Researcher: Which surface of the target, an archaeal dITP/XTP pyrophosphatase, does this nanobody cover?

Modeller: One face of a helix, the strand beside it and some nearby loops. The patch is largely hydrophobic, with basic side chains around its edge.

Researcher: The target sequence is MSHANYGKSLIFVTGNPGKAWEVALLLRPFGIGIIPKKLDLIEIQSDNLEEIVRHKAQQAAKILKQPLVVEDSGLFIRALKGFPGPFSSYVLRTIGCSGILKLMEGVHDRAAEFRAVVAFIDPQLHDPVLFHGCVSGQIALQEGARIAGFGFDPIFIPEGFTKPFSEMSTEEKNRVSHRARAFTAFAQWFLQRRTT

The starting nanobody, numbered sequentially along its chain, is QVQLVESGGGLAKPGGSLRLSCVATGTDFDIFLMGWYRQAPGKDRELVAEIEDQDDTDYADSVKGRFTISRDDAKNAVYLQMSDLKSEDTAVYYCNIWAVITTSGGDDLGKYWGQGTRVTVSS

Predicted structure:
Amino acid sequence: MSHANYGKSLIFVTGNPGKAWEVALLLRPFGIGIIPKKLDLIEIQSDNLEEIVRHKAQQAAKILKQPLVVEDSGLFIRALKGFPGPFSSYVLRTIGCSGILKLMEGVHDRAAEFRAVVAFIDPQLHDPVLFHGCVSGQIALQEGARIAGFGFDPIFIPEGFTKPFSEMSTEEKNRVSHRARAFTAFAQWFLQRRTT
Amino acid sequence: QVQLVESGGGLAKPGGSLRLSCVATGTDFDIFLMGWYRQAPGKDRELVAEIEDQDDTDYADSVKGRFTISRDDAKNAVYLQMSDLKSEDTAVYYCNIWAVITTSGGDDLGKYWGQGTRVTVSS
Repeated sequence: MSHANYGKSLIFVTGNPGKAWEVALLLRPFGIGIIPKKLDLIEIQSDNLEEIVRHKAQQAAKILKQPLVVEDSGLFIRALKGFPGPFSSYVLRTIGCSGILKLMEGVHDRAAEFRAVVAFIDPQLHDPVLFHGCVSGQIALQEGARIAGFGFDPIFIPEGFTKPFSEMSTEEKNRVSHRARAFTAFAQWFLQRRTT
Repeated sequence: QVQLVESGGGLAKPGGSLRLSCVATGTDFDIFLMGWYRQAPGKDRELVAEIEDQDDTDYADSVKGRFTISRDDAKNAVYLQMSDLKSEDTAVYYCNIWAVITTSGGDDLGKYWGQGTRVTVSS
């Protein structure tokens, strides 16, 4: 089973340059280079990140026929009963950070969580392998400065910090983020299986 | 290594136009994305526009309808046509590319910046 021989570079199927860069910086100390690929994939509608990421991985593997990773993530707001959750990309494109902040006007419970699920698939294996990460925090009262990051980063203040993800460098964000935690778990698993 | 050379900045009046150009040169690289960022005095650098191909562009809300990004793959060049310029467009504009570079250590994604070209819009 551990006779698989993976190279030093890994295809990351994503259309999000921010995700690609965060992961490239995160994985470089592990000796894993990142080759981003954008594919026109069907994104299923589900309230389960695992289901979405499995379907994405399987689609991508059929097209590329090479080992690869995909990722899906979302912002889960407690007072909004998990909204936007797995629909975070859609909500970002429609109402954005300002729309979320309007929904949160006058709301005392500002607890929120970013979640990520990473799927690794080798076309010679039957099923993807999944890795999870999350970070708790709060929805800010206003949008932070957009120094770095993307998406809902301007309105999410991770627990233990007084500034949102968007006011952190990529290196700072990678020390605590949901995506960094999920990809770190992946990297540790992957290195045990990579010869050389 | 990828090297970026920007041009086309300068002084413009409100309502005027400028065209920024950026040419990427260097050893073997596969460009993933090209774009323009800007940084006004005392402010953070922000995305202005980016392009993967002719049908896949993205613009900051503040420039939609006024700025147009395009690329010329034969020259490895990206352009920003700026029209209806406003004083708030005053900034240093930076060309940015994301490219996979092949080295002896394998392929990896890199992010490369130009030196910047200044645009000043004043009445």

Modeller: Nothing here is measured in a lab; the structures are computed, and each effect is judged from a prediction of the interface. Each trial is compared with the parent sequence, meaning the best design so far.

Researcher: Is D108P, in the binder's CDR3, favourable or unfavourable for binding?

Modeller: Strongly unfavourable, by prediction. D108 forms a salt bridge with the target's R28, rests against G33 and hydrogen-bonds to the I34 backbone. Proline has no charge and constrains the loop, either of which could matter, but the variant has no reliable pose to inspect.

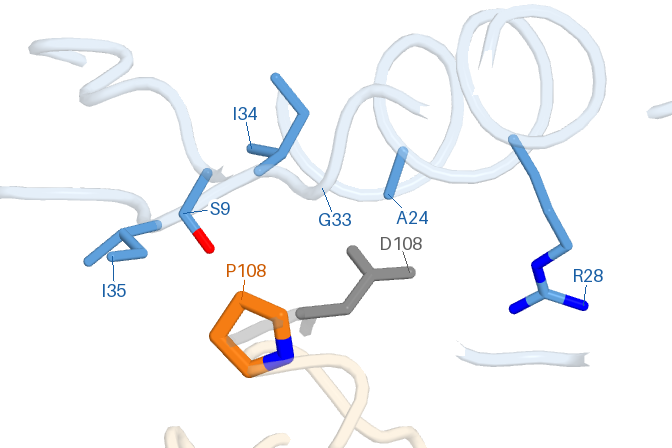
The binder's D108P near target R28, G33 and I34, with the old side chain gray, the new one orange and target residues blue. Each close-up shows one of several predicted models, with close polar atoms joined by dashes; the text counts only contacts that most of the models share.

Researcher: How does F32A+D108L bind compared with the parent sequence?

Modeller: Far more weakly, the model predicts. Alanine removes the CDR1 ring that lies against the target's P17 and P36, and leucine cannot pair with R28. The variant cannot be placed confidently, and the two effects cannot be separated.

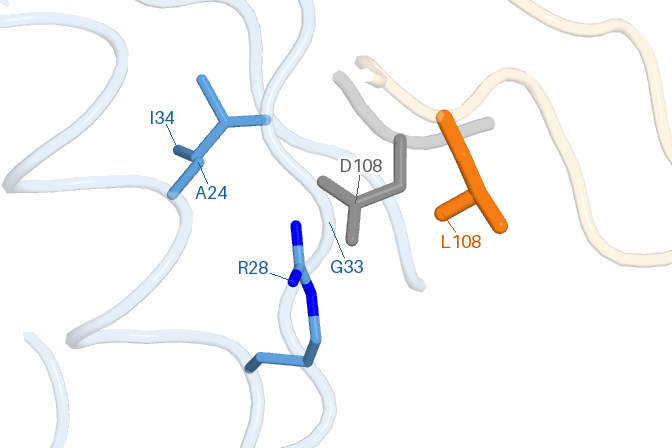
D108L, laid onto the earlier design's pose, with target A24, R28, G33 and I34.

Researcher: Would W98Y+G110Y, both in CDR3, be worth keeping?

Modeller: Yes, predicted binding improves, and this becomes the parent sequence. Y98 touches the target's P17 and W21, as the tryptophan did. G110 only grazed W21, whereas Y110 lies against R28, and the binder's L109 loses its W21 contact. Tyrosine is a plausible partner for arginine, but neither substitution can take the credit alone.

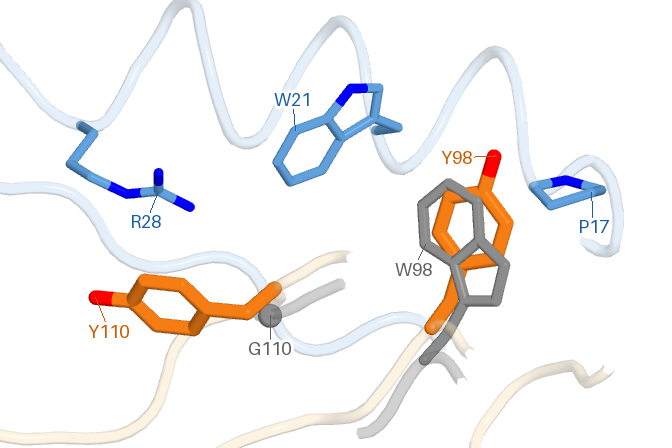
W98Y+G110Y with target P17, W21 and R28.

Researcher: Does Y110H help or hurt?

Modeller: Neither; it looks neutral in the prediction, so Y110 stays. Histidine gives up the target's R28 and just brushes W21. That suggests the tyrosine's contact with R28 is dispensable.

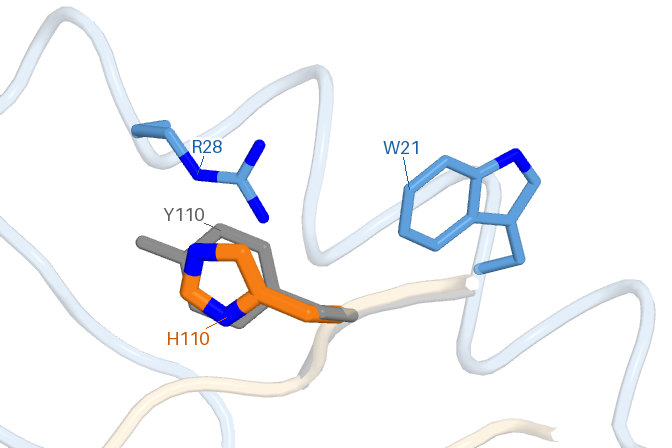
Y110H with target W21 and R28.

Researcher: How does L33Y, in CDR1, compare with the parent sequence?

Modeller: It is predicted to bind more tightly, and is carried forward. Both side chains touch the target's P17, so no new partner explains the gain. Aromatic faces often stack well on proline, which may be the advantage.

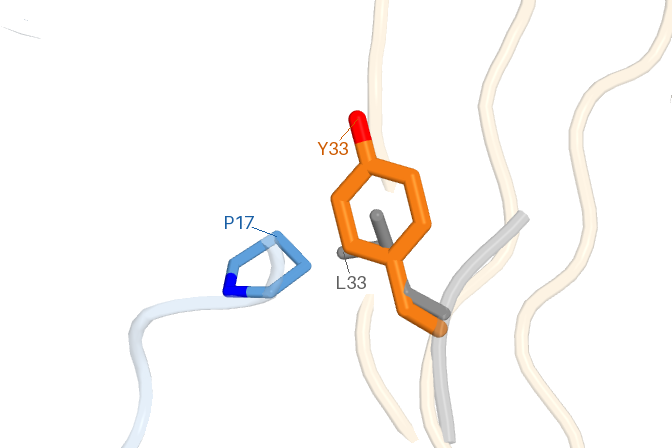
L33Y with target P17.

Researcher: Would Y33E be worth adopting?

Modeller: No, predicted binding declines. Glutamate still reaches the target's P17, but offers a charge and no ring to a nonpolar partner, consistent with an aromatic preference here. The binder's framework D44 also loses a hydrogen bond to the backbone of target R146.

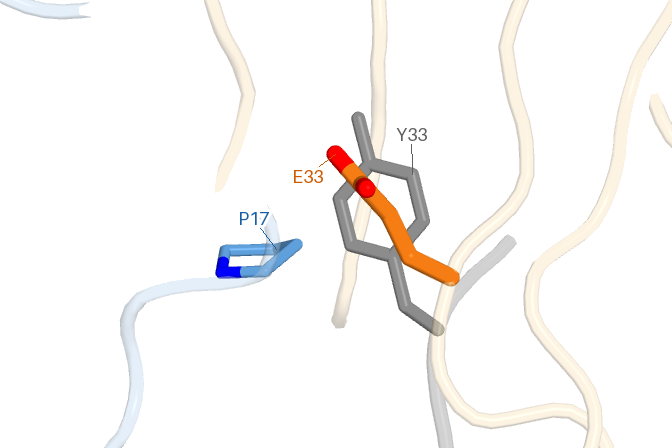
Y33E with target P17.

Researcher: Is L109V, in CDR3, favourable or unfavourable?

Modeller: The prediction is unfavourable. L109 sits between helix and strand against the target's A20, A24 and P36, and its backbone hydrogen-bonds to R28 and the I34 backbone. Valine picks up packing with W21 and I34, but loses A20 and the I34 hydrogen bond. Several contacts shift elsewhere too, so the shorter, branched side chain may seat the loop differently.

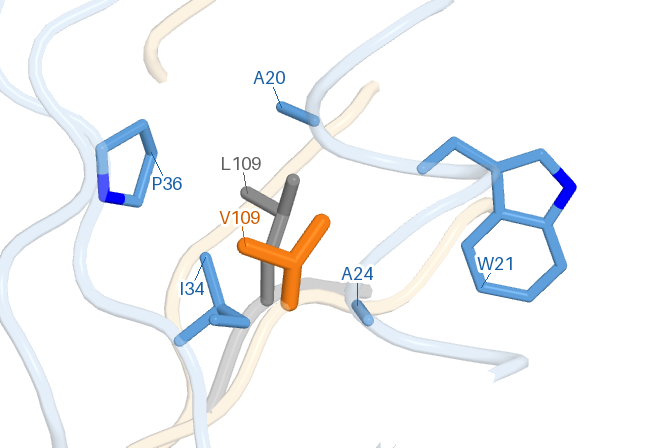
L109V with target A20, W21, A24, I34 and P36.

Researcher: How does F32M+D107N bind relative to the parent sequence?

Modeller: More weakly, according to the model. F32 covers the target's G15, P17 and P36, while methionine keeps only P36. The binder's Y33 gains contact with P36 as V100 loses it. In CDR3, N107 retains aspartate's backbone hydrogen bond to target S9 and its packing against I35. The missing ring is the likelier cause, though neither substitution is tested alone.

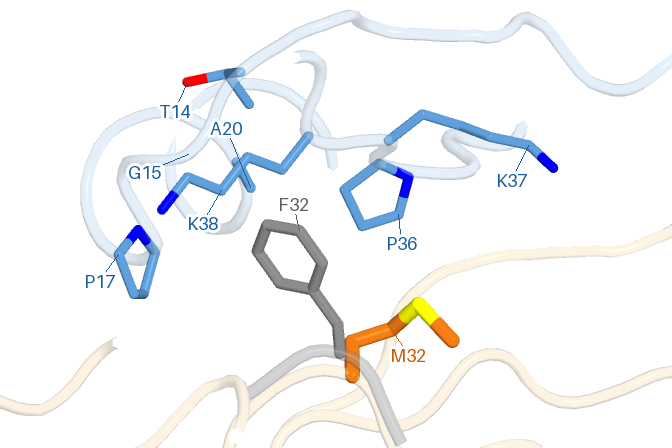
F32M with target residues including G15, P17 and P36.

Researcher: Would V100Y, in CDR3, be worth keeping?

Modeller: No, modelled binding falls sharply. Tyrosine touches the target's I35 and P36, just as valine does. However, the binder's Y98 loses P17, E52 loses packing against K38 and D44 loses its R146 hydrogen bond, while F32 gains A20. The larger ring may push the binder out of position.

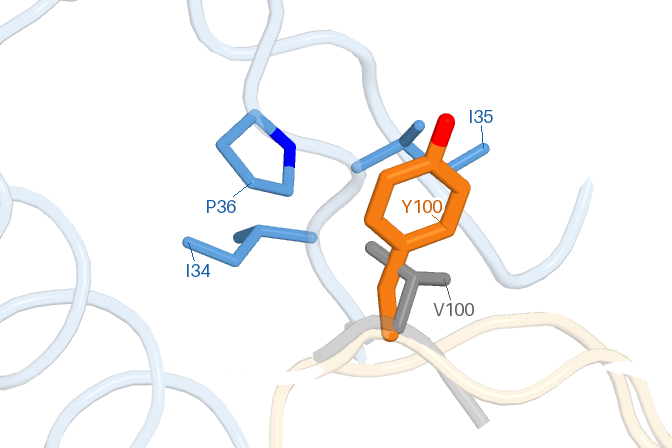
V100Y with target I34, I35 and P36.

Researcher: Is L109F+Y110D good or bad for binding?

Modeller: It is predicted to be unfavourable. Phenylalanine keeps leucine's packing partners and adds the target's W21 and I34, while D110 replaces packing on R28 with a salt bridge. Yet the backbone hydrogen bond from 109 to I34 disappears, as with valine, and so does the bond from D44 to R146. Those losses may outweigh the additions, but either substitution could be responsible.

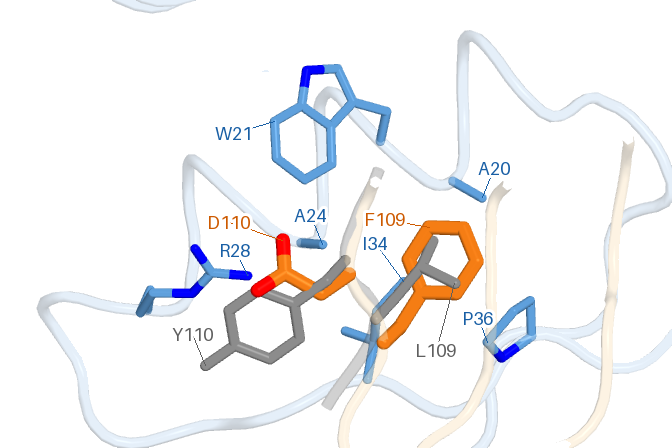
L109F+Y110D with target A20, W21, A24, R28, I34 and P36.

Researcher: How does L109A compare with the parent sequence?

Modeller: It is expected to bind much more weakly. Alanine keeps both backbone hydrogen bonds but loses all packing against the target's A20, A24 and P36. Among changes elsewhere, the binder's D58 gains a salt bridge to R146, and its D61 approaches the like-charged target E143. Backbone bonds alone seem insufficient; this spot apparently also needs hydrophobic filling.

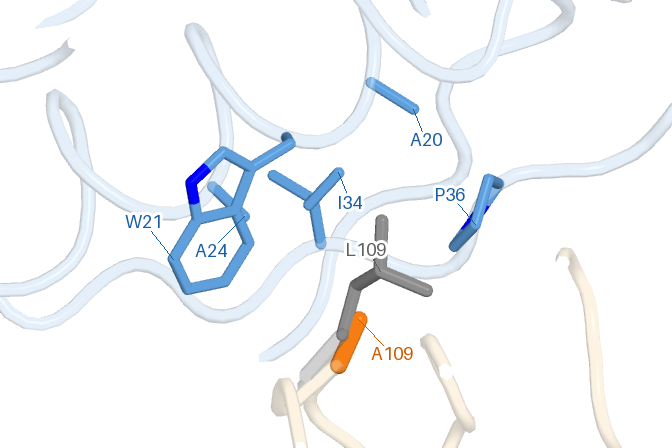
L109A with target A20, W21, A24, I34 and P36.

Researcher: Would D107T+K111W, both in CDR3, be worth adopting?

Modeller: No, predicted binding drops steeply. In the parent sequence, D107 contacts the target's S9 and I35, and K111 lies against W21. Threonine adds branching near the backbone and tryptophan adds bulk, but without a trustworthy pose, the contacts cannot explain the drop.

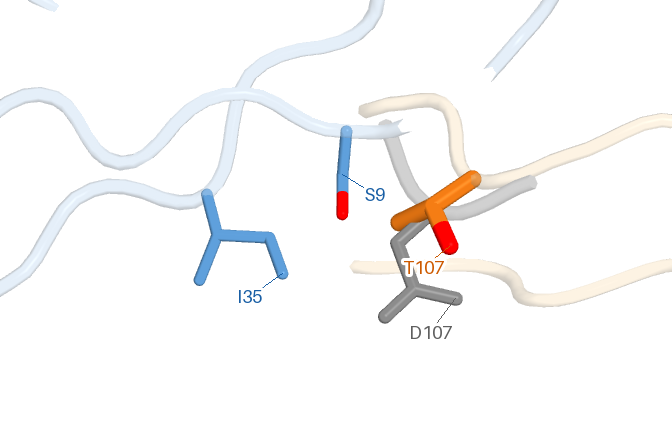
D107T with target S9 and I35.

Researcher: Is S104R, also in CDR3, favourable or unfavourable?

Modeller: Neither; it is predicted to be about neutral, and serine stays. S104 scarcely reaches the target's K8, and arginine makes no consistent contact, so the position probably lies outside the working interface.

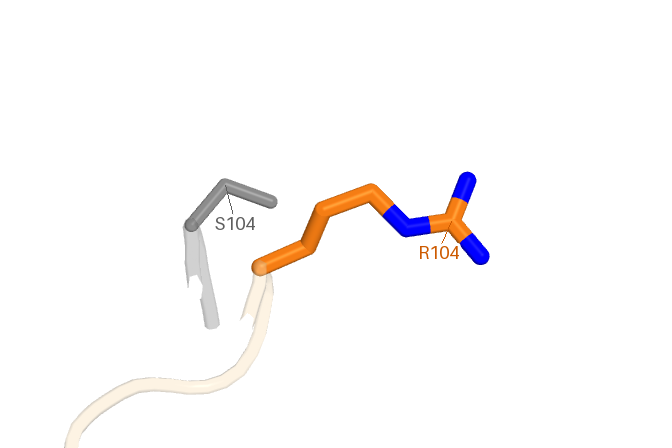
S104R, with no target residue close enough to be drawn.

Researcher: How does F32W+E52D, spanning CDR1 and CDR2, bind compared with the parent sequence?

Modeller: More tightly in the model, and it becomes the parent sequence. W32 keeps the target's P17 and P36 and trades G15 for T14 and A20. The shorter D52 preserves the salt bridge to K38 without glutamate's packing. The binder's Y33 and Q54 gain hydrogen bonds to the backbones of G15 and K38, respectively, while V100 loses I35. Broader aromatic coverage and the new bonds plausibly help, but the gain belongs to the pair.

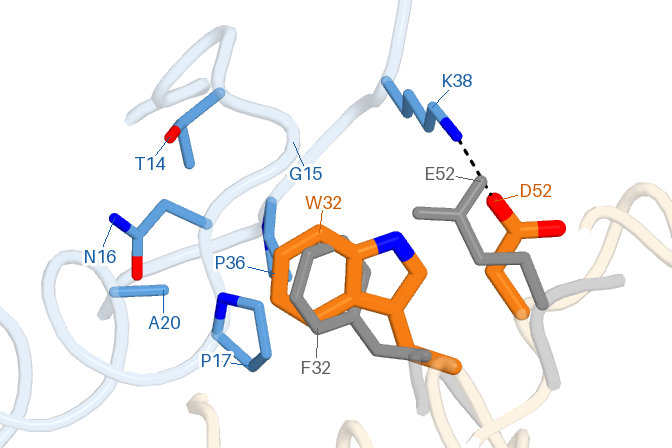
F32W+E52D with target T14, G15, P17, A20, P36 and K38.

Researcher: Would D107Y be worth keeping?

Modeller: Not especially; predicted binding barely changes, so D107 stays. Tyrosine keeps the hydrogen bond to the target's S9 and the packing against I35. That bond uses the binder's backbone, which may explain why such a different side chain is tolerated.

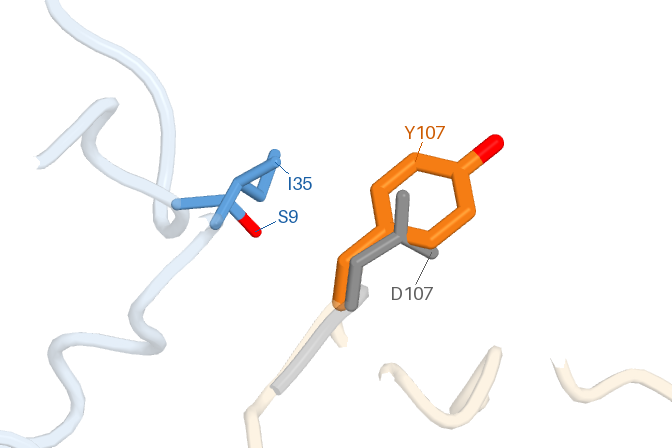
D107Y with target S9 and I35.

Researcher: Which design is best overall?

Modeller: The one carrying F32W+L33Y+E52D+W98Y+G110Y. It is predicted to bind far better than the starting nanobody, with a confidently modelled interface. Its sequence is QVQLVESGGGLAKPGGSLRLSCVATGTDFDIWYMGWYRQAPGKDRELVAEIDDQDDTDYADSVKGRFTISRDDAKNAVYLQMSDLKSEDTAVYYCNIYAVITTSGGDDLYKYWGQGTRVTVSS

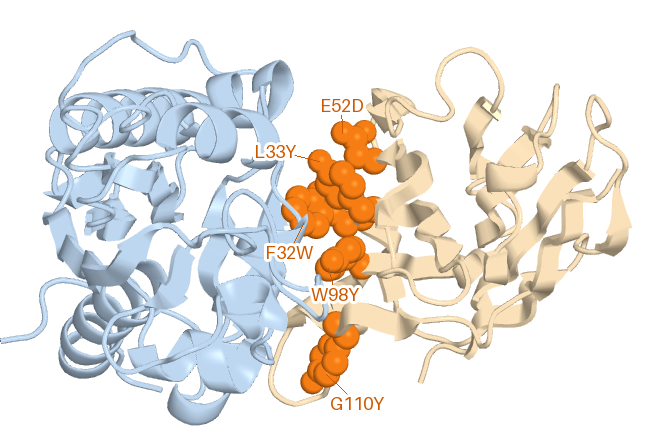
The whole final complex, with the target pale blue, the binder pale orange and side chains that differ from the start as orange spheres.

Researcher: What does this target want from a binder?

Modeller: The predictions favour aromatic coverage around the target's P17 and P36, supplied by the binder's W32, Y33 and Y98, although only Y33's benefit is isolated. They favour leucine at binder position 109, which fills the space by A20, A24 and P36 while keeping its backbone bond to I34, and compact valine over tyrosine at 100.

At the edges, the preferred design sets acids against the target's basic residues: D108 with R28, and D52 and D56 with K38. Binder positions 104, 107 and 110 each tolerate a different side chain, so they look less demanding.

The predictions argue against proline at 108, glutamate at 33 and smaller side chains at 109. Variants that remove the ring at 32, enlarge 109 or put tryptophan at 111 also fare worse, though each carries a second substitution that could be to blame.